A binding site spread along helices poses a problem of mixed chemistry. Exposed leucine, valine and methionine side chains offer nonpolar surface to bury, but the charged and amide groups between them are costly to strip of water unless they receive new partners. The site considered here, on the flagellar hook-basal body complex protein FliE from Thermodesulfobacteriota, was of this kind. Nothing was measured at the bench, and every structure and effect on binding described below was a computational prediction.

The target sequence was: MKDISIDTHLKSMMPTLSGPAQRAQSGFAEMLTQAIDGTNKAQLDADKAVTDLATGKAENLHEVMLSMEEADVSMRMLVQIRNKVVDAYKEIIQMQV

The starting design, a 93-residue minibinder, was: SEEQKEIIEKLLKQRAKNILDHLEEAKDAEFLLEKVLSQLLGVVKVLIEKLGMSKEEAFEIVKEVAEEHGEKEGESEIVKEILEVLKEEVFNN

Modelled complex:
């Protein structure tokens, strides 16, 4: 599995930063990390639900479908949080000019 | 059972479609693309490990879903890139 750090992603979006902008970057990284952790848990829960249905440990198809929908919502939330971080970052960069 | 396997295969195809719907917003962020790739690999692994498919069969299912998505949404280039990496991950195990 490939690991791309949140710090690497944020650095690819920004020039050299100092002071308040660097502190904002740390806050953005924490927000993204929490969203990633939630997405990972939701995906693992969905994978387990499908596996349990496949092996006969679960019988409720509706609950499996709901678990998959929750994983999709979680991924959509991660994308939205990343987009908000990018927008906030652009505002900070503009203030440094 | 065969009926249960058919239902689970349909669920996994739908899951792949839902994962691919995130491509448009994920394409400009490598960590989001990595999450898309990781989730697609998970679908392939369930098809192999729980439905008993060969690596070739499981990859082809996800490839067909991805190519249909790419043509529908005009994302054929990123789909090709994702499929190349996915193929490498599936067949290098």
């Amino acid at each position: 599995m490939k690991d791309i750090s949140i710090d690497t992603h944020l650095k690819s979006m920004m020039p050299t930063l100092s002071g308040p902008a660097q502190r904002a970057q740390s806050g953005f990284a924490e927000m993204l990390t929490q969203a990633i952790d939630g997405t990972n848990k939701a995906q693992l829960d969905a994978d387990k639900a499908v596996t349990d249905l496949a092996t006969g440990k679960a019988e409720n198809l509706h609950e499996v479908m709901l678990s998959m929908e929750e994983a999709d919502v979680s991924m959509r939330m991660l994308v939205q949080i990343r987009n908000k971080v990018v927008d906030a970052y652009k505002e900070i960069i503009q203030m440094q000019v | 059972s065969e009926e249960q396997k058919e239902i689970i295969e349909k669920l996994l195809k739908q899951r792949a479609k839902n994962i691919l719907d995130h491509l448009e917003e994920a394409k400009d962020a490598e960590f989001l693309l990595e999450k898309v790739l990781s989730q697609l690999l998970g679908v392939v692994k369930v098809l192999i490990e729980k439905l008993g498919m060969s690596k070739e069969e499981a990859f082809e299912i996800v490839k067909e879903v991805a190519e249909e998505h790419g043509e529908k949404e005009g994302e054929s280039e990123i789909v090709k890139e994702i499929l190349e990496v996915l193929k490498e991950e599936v067949f290098n195990n």

The binder met the target through its first two helices and the loop between them. A script chose the replacements, and each mutant was compared with the reference, meaning the best design up to that point.

The first mutant, Asp28Val, altered a loop residue that only grazed the target's His9 and Arg82. It scored below the reference, and the complex could not be modelled with confidence. Such faint contacts explained little, although the aspartate may have shaped the loop or offered a favorable charge near Arg82.

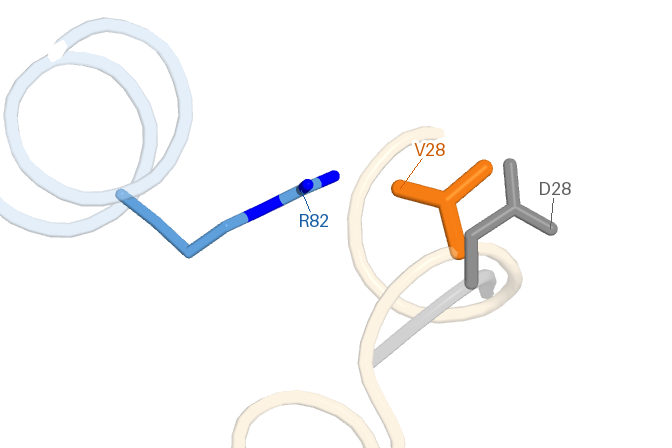
Asp28Val is shown near the target's Arg82, with the old side chain in gray, the new one in orange and target residues in blue, as in all the close-ups. Dashes in these pictures mark polar contacts in a single prediction; only those that persist from model to model count as bonds in the text.

Phe31Glu and Gln39Met were introduced together in the second helix, where the phenylalanine had rested against the target's His9, Ile36 and Arg82, and the glutamine against its Gln43. The mutant scored about level with the reference and was set aside. The glutamate touched the target's Ile6 and formed a salt bridge with Arg82, while the methionine kept Gln43 and added Met75. These gains may have offset the loss of the ring, but the two effects could not be separated.

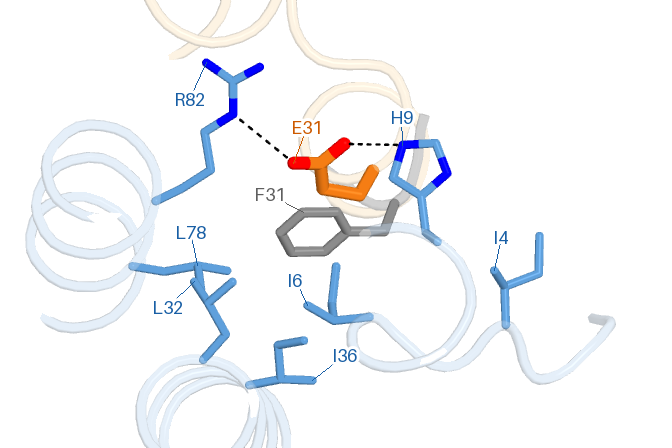
Phe31Glu is shown among target residues including Ile6, His9, Ile36 and Arg82.

Lys35Gln, also in the second helix, replaced a side chain that hydrogen-bonded to the target's Asn40 and lay against its Met75. This mutant scored above the reference and took its place. Glutamine retained both interactions and reached the target's Leu78, and the binder's Val46 came into contact with the target's Asp47. A neutral amide was probably easier than a charged amine to bury beside nonpolar residues, while still satisfying Asn40.

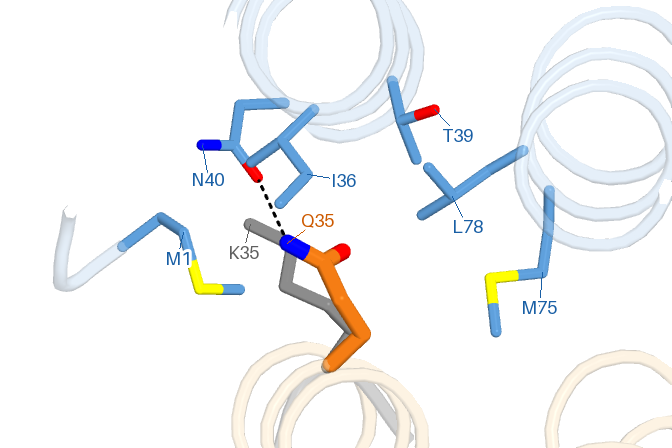
Lys35Gln is shown with the target's Ile36, Thr39, Asn40, Met75 and Leu78.

Asp28Asn returned to the loop aspartate, which in the new reference just brushed the target's Arg82. The result fell far below the reference, with no reliable binding arrangement. Because asparagine is nearly the same size and shape, the carboxylate itself appeared to matter, whether to the loop or to attraction toward the target.

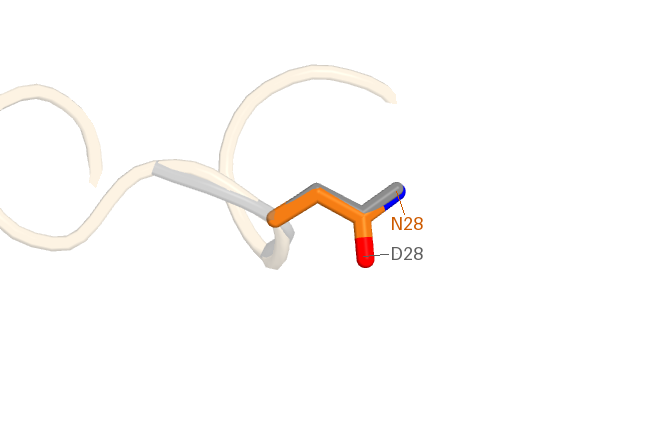
Asp28Asn is shown with no target residue close enough to be drawn.

In the first helix, Leu23Ala shortened a residue that had no consistent contact with the target. The mutant scored above the reference and was carried forward. Alanine made no steady contact either, and the binder's Val46 lost its packing on the target's Asp47, so the contacts did not account for the gain. An indirect effect on how the binder's helices settled was possible.

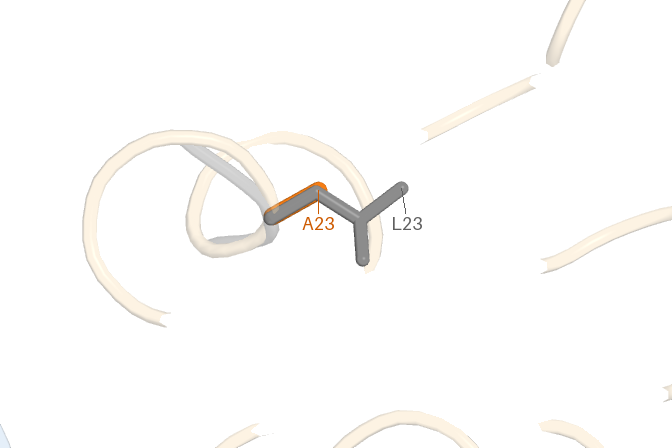
Leu23Ala is shown without target residues, none being near enough to draw.

Ala29Ser added a hydroxyl to a loop residue that sat against the target's Arg82. Its score came in below that of the reference. Serine hardly touched Arg82, and although the binder's Gln14 gained contact with the target's Met68, the hydrogen bond from binder Gln35 to target Asn40 disappeared. The plain methyl group may have suited the hydrocarbon portion of the arginine better.

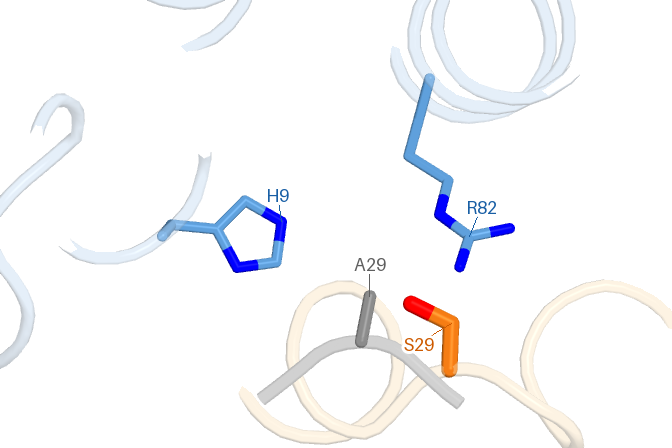
Ala29Ser is shown beside the target's His9 and Arg82.

Another mutant combined Leu11Trp with Asp28Tyr. The leucine, in the first helix, had packed against the target's Leu61 and Met68, whereas the aspartate lay at the fringe of His9 and Arg82. The pair scored far below the reference, and no dependable complex emerged. Tryptophan may have crowded the nonpolar patch, but removing Asp28 had already proved costly, so the tryptophan's share was unknown.

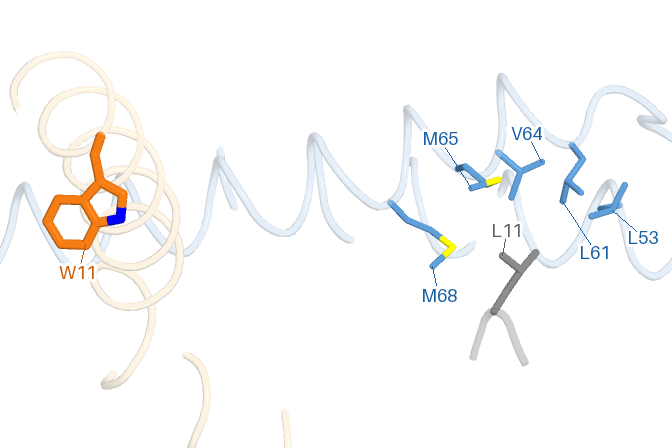
Leu11Trp, laid onto the earlier design's pose, is shown with the target's Leu53, Leu61, Val64, Met65 and Met68.

His22Phe exchanged one ring for another in the first helix. The histidine had hydrogen-bonded to the target's Asp72 and leaned on its Met75 and Arg76. Here the score dropped far below the reference, and the binder's placement became uncertain. A phenyl ring has no polar atom to offer Asp72, which probably left that carboxylate short of a partner.

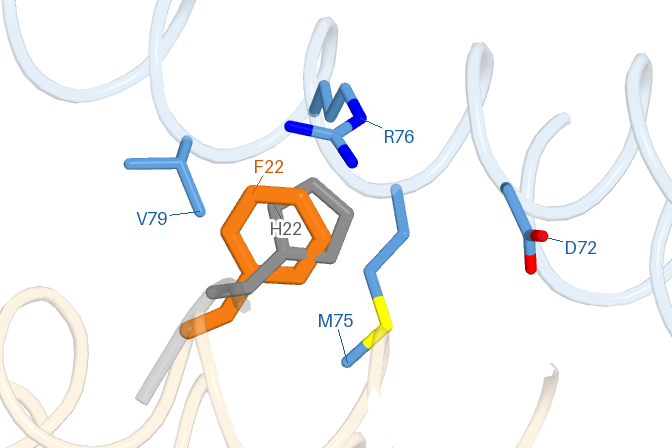
His22Phe is shown with the target's Asp72, Met75, Arg76 and Val79.

Ile8Val removed one carbon from a first-helix residue in contact with the target's Leu53 and Ala54. Scoring above the reference, this mutant succeeded it. Valine kept both contacts, while a hydrogen bond from the binder's Gln4 to the backbone of target Leu53 was lost. The smaller branched group may have fitted more comfortably, though the contacts alone gave no clear reason.

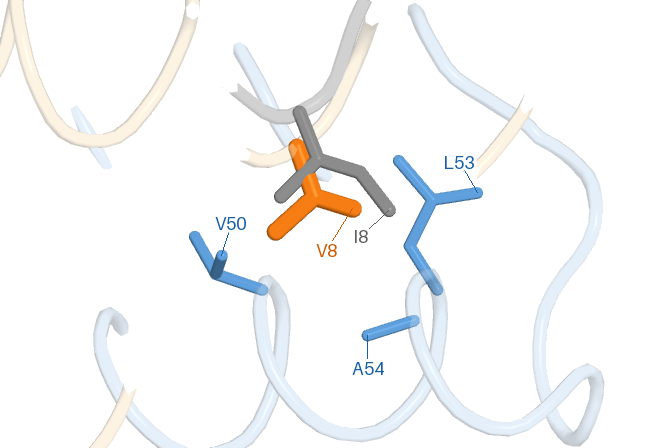
Ile8Val is shown against the target's Val50, Leu53 and Ala54.

Leu33Met and Val46Ile were paired in the second helix. The leucine had no steady contact with the target, and the valine only skimmed its Thr51. Together they scored above the reference, and both were retained. Methionine likewise made no lasting contact, whereas isoleucine packed against the target's Asp47. That added surface was a plausible contributor, but neither replacement was tested alone.

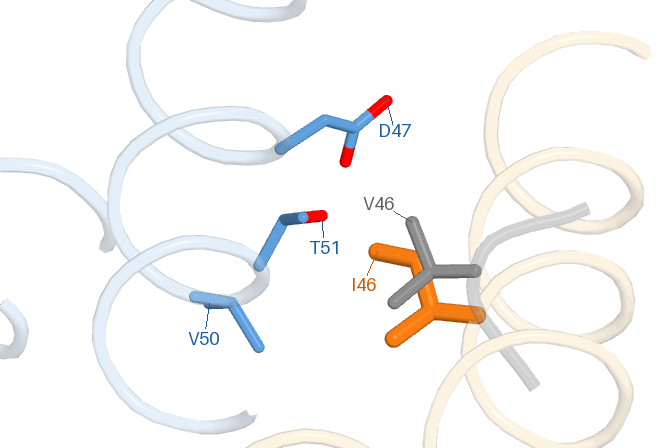
Val46Ile is shown with the target's Asp47, Val50 and Thr51.

Phe31Val with Gln35Asn shortened two side chains in the same helix. The phenylalanine by now touched the target's His9, Ile36, Leu78 and Arg82, and the glutamine bonded to Asn40 while resting on Met75. The mutant scored far below the reference. Valine kept only Ile36, and asparagine hydrogen-bonded to Asn40 and Gln43 but left Met75. Lost packing at either or both positions probably outweighed the extra hydrogen bond.

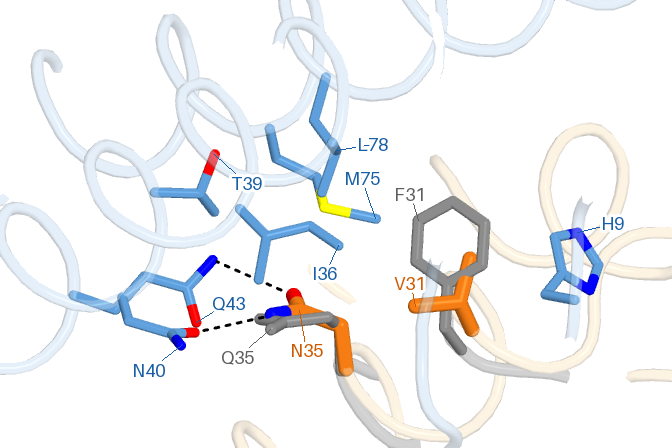
Phe31Val and Gln35Asn are shown with target residues including His9, Ile36, Asn40, Gln43, Met75 and Leu78.

Asp28Glu was combined with Phe31His, changing both the loop residue at the edge of the target's His9 and Arg82 and the ring that covered those two along with Ile36 and Leu78. The combination landed far below the reference and yielded no trustworthy pose. Preserving a negative charge and a ring was therefore insufficient. The longer acid, the more polar ring, or both could have been responsible.

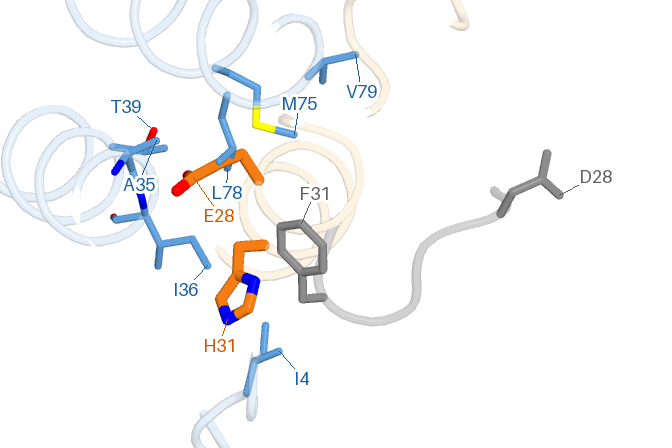
Phe31His and Asp28Glu, laid onto the earlier design's pose, are shown with target residues including Ile36, Met75, Leu78 and Val79.

His22Phe was then made in the updated reference, where the histidine still bonded to the target's Asp72 and touched Met75 and Arg76. Once more it scored far below the reference. This time a pose was obtained, with the ring on the target's Met75 and Val79 and no bond to Asp72. The binder's Arg15 gained target Met68, but binder Phe31, Leu32 and Gln35 lost target Leu78, Val79 and Met75, respectively. The histidine thus seemed to help hold the neighboring helix in register.

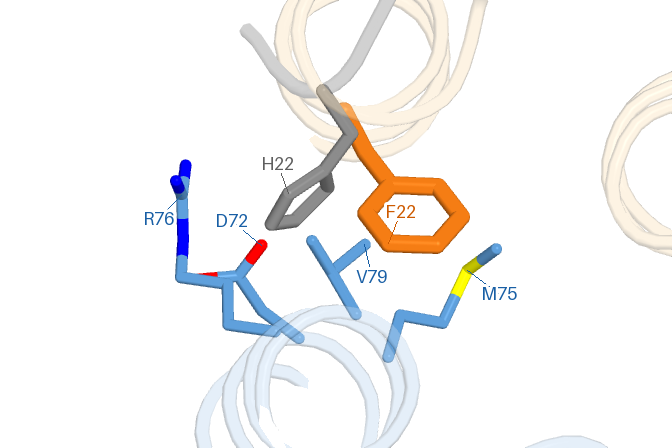
His22Phe in this later background is shown with the target's Asp72, Met75, Arg76 and Val79.

Gln35Val put a branched hydrocarbon in place of the amide that engaged the target's Asn40 and Met75. This left the score far below the reference. Valine kept Met75 but could not hydrogen-bond to Asn40, and the binder's Phe31 lost the target's Leu78. Taken with the lysine and asparagine results, this suggested a need for both length and a polar tip, preferably uncharged.

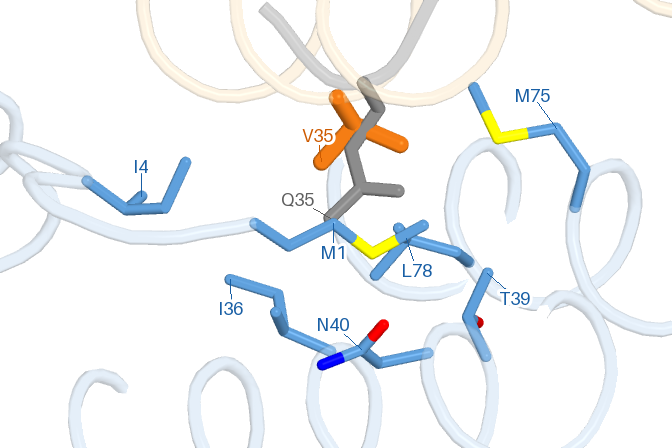
Gln35Val is shown with the target's Ile36, Thr39, Asn40, Met75 and Leu78.

His22Trp placed a larger ring at the position that bonded to the target's Asp72 and packed on Met75 and Arg76. The mutant finished far below the reference. Like phenylalanine, tryptophan lay on Met75 and Val79, and despite its NH group it made no bond to Asp72. The binder's Glu25 and Asp28 formed salt bridges with target Arg76 and Arg82, respectively, and binder Gln39 reached Met75. However, binder Glu25, Phe31 and Gln35 lost their respective packing on Val79, Leu78 and Met75. The new ion pairs apparently could not make up for a compact, well-placed hydrogen-bonding ring.

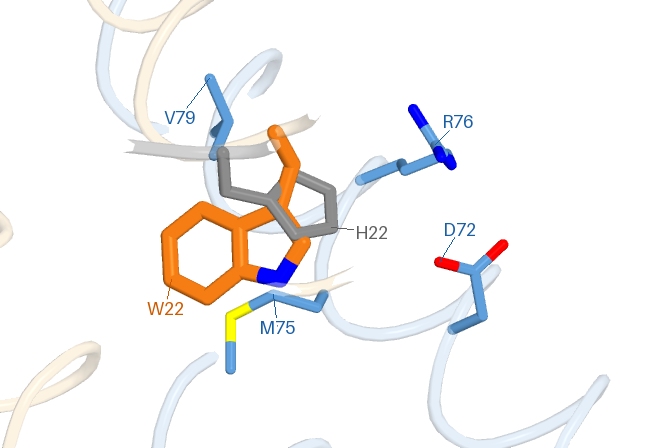
His22Trp is shown with the target's Asp72, Met75, Arg76 and Val79.

Glu25Asp shortened a first-helix residue lying against the target's Val79. The score was essentially unchanged, and the reference stood. Aspartate maintained the contact, suggesting that the extra methylene contributed little.

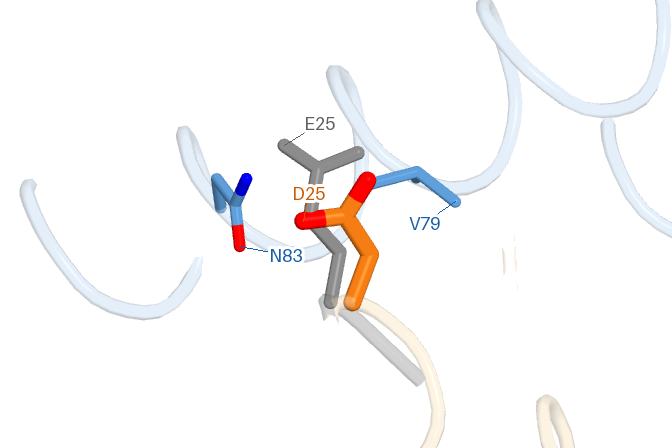
Glu25Asp is shown near the target's Val79 and Asn83.

Glu25Pro removed the charge from the same neighbor of the target's Val79. It scored on a par with the reference and was not adopted. Proline barely reached Val79, so neither the charge nor close packing seemed essential there. Its rigid ring may have been tolerated because the helix was about to give way to the loop.

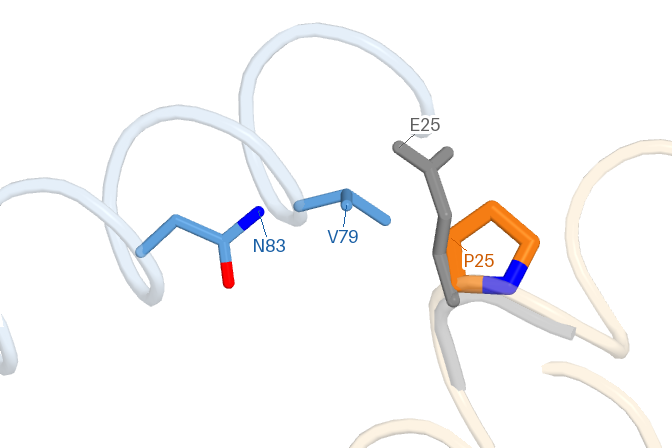
Glu25Pro is shown near the target's Val79 and Asn83.

Arg15Asp was made together with Phe31Tyr. The arginine, in the first helix, had formed a salt bridge with the target's Asp47 and a hydrogen bond with its Gln43, while the phenylalanine covered His9, Ile36, Leu78 and Arg82. This mutant scored far below the reference and could not be placed confidently. Repulsion between the new aspartate and Asp47 was a likely cause, although a poorly accommodated tyrosine hydroxyl could not be excluded.

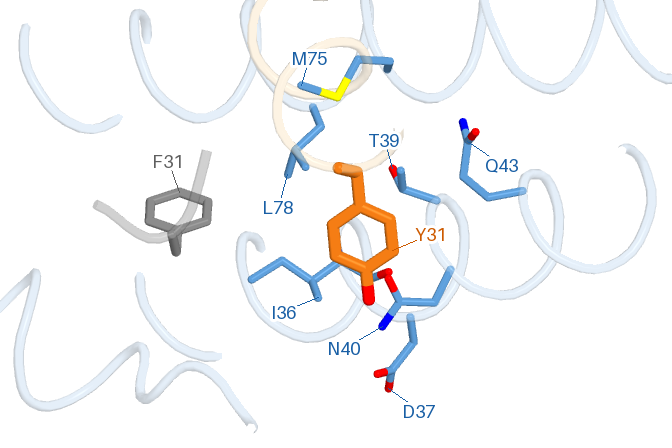
Phe31Tyr, laid onto the earlier design's pose, is shown with target residues including Ile36, Thr39, Asn40, Met75 and Leu78.

The best design overall carried Ile8Val, Leu23Ala, Leu33Met, Lys35Gln and Val46Ile. It scored far above the starting design, and its interface was predicted with confidence.

Its sequence was: SEEQKEIVEKLLKQRAKNILDHAEEAKDAEFLMEQVLSQLLGVVKILIEKLGMSKEEAFEIVKEVAEEHGEKEGESEIVKEILEVLKEEVFNN

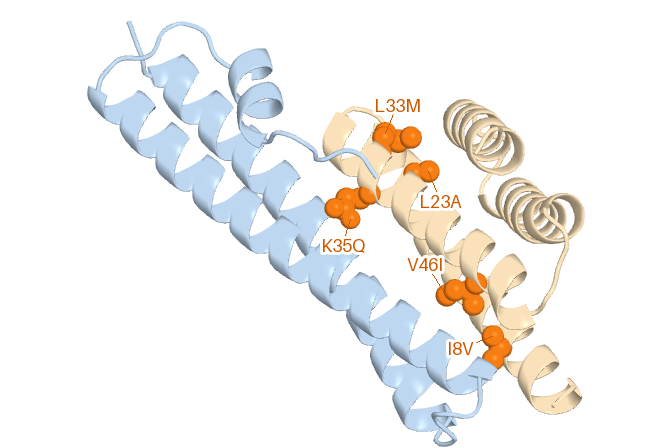
The final complex is shown with the target in pale blue, the binder in pale orange and the side chains that differ from the start as orange spheres.

The predictions favored a binder that interleaved nonpolar packing with precisely placed polar groups. Aliphatic residues at binder positions 8, 11 and 12 covered the target's Val50, Leu53, Ala54, Leu61 and Met68, with valine preferred to isoleucine at position 8. The binder's Phe31 and Leu32 covered the target's Ile36, Leu78, Val79 and Arg82, while binder Ile46 and Lys50 lay on target Asp47 and Thr51. The clearest polar preferences were histidine at position 22 for the target's Asp72 and glutamine at position 35 for its Asn40 and Met75. Arginine at position 15 complemented the target's Asp47, though it was never varied alone. In the binder's loop, aspartate at 28 and alanine at 29 were favored, whereas nearby position 25 was permissive.

The changes to avoid, according to the models, were larger, less polar rings at position 22, a short nonpolar side chain at 35, serine at 29 and loss of Asp28 despite its slight contacts. Charge reversal at 15, tryptophan at 11, and valine, histidine or tyrosine at 31 were also suspect, but were disfavored only in combination with other replacements.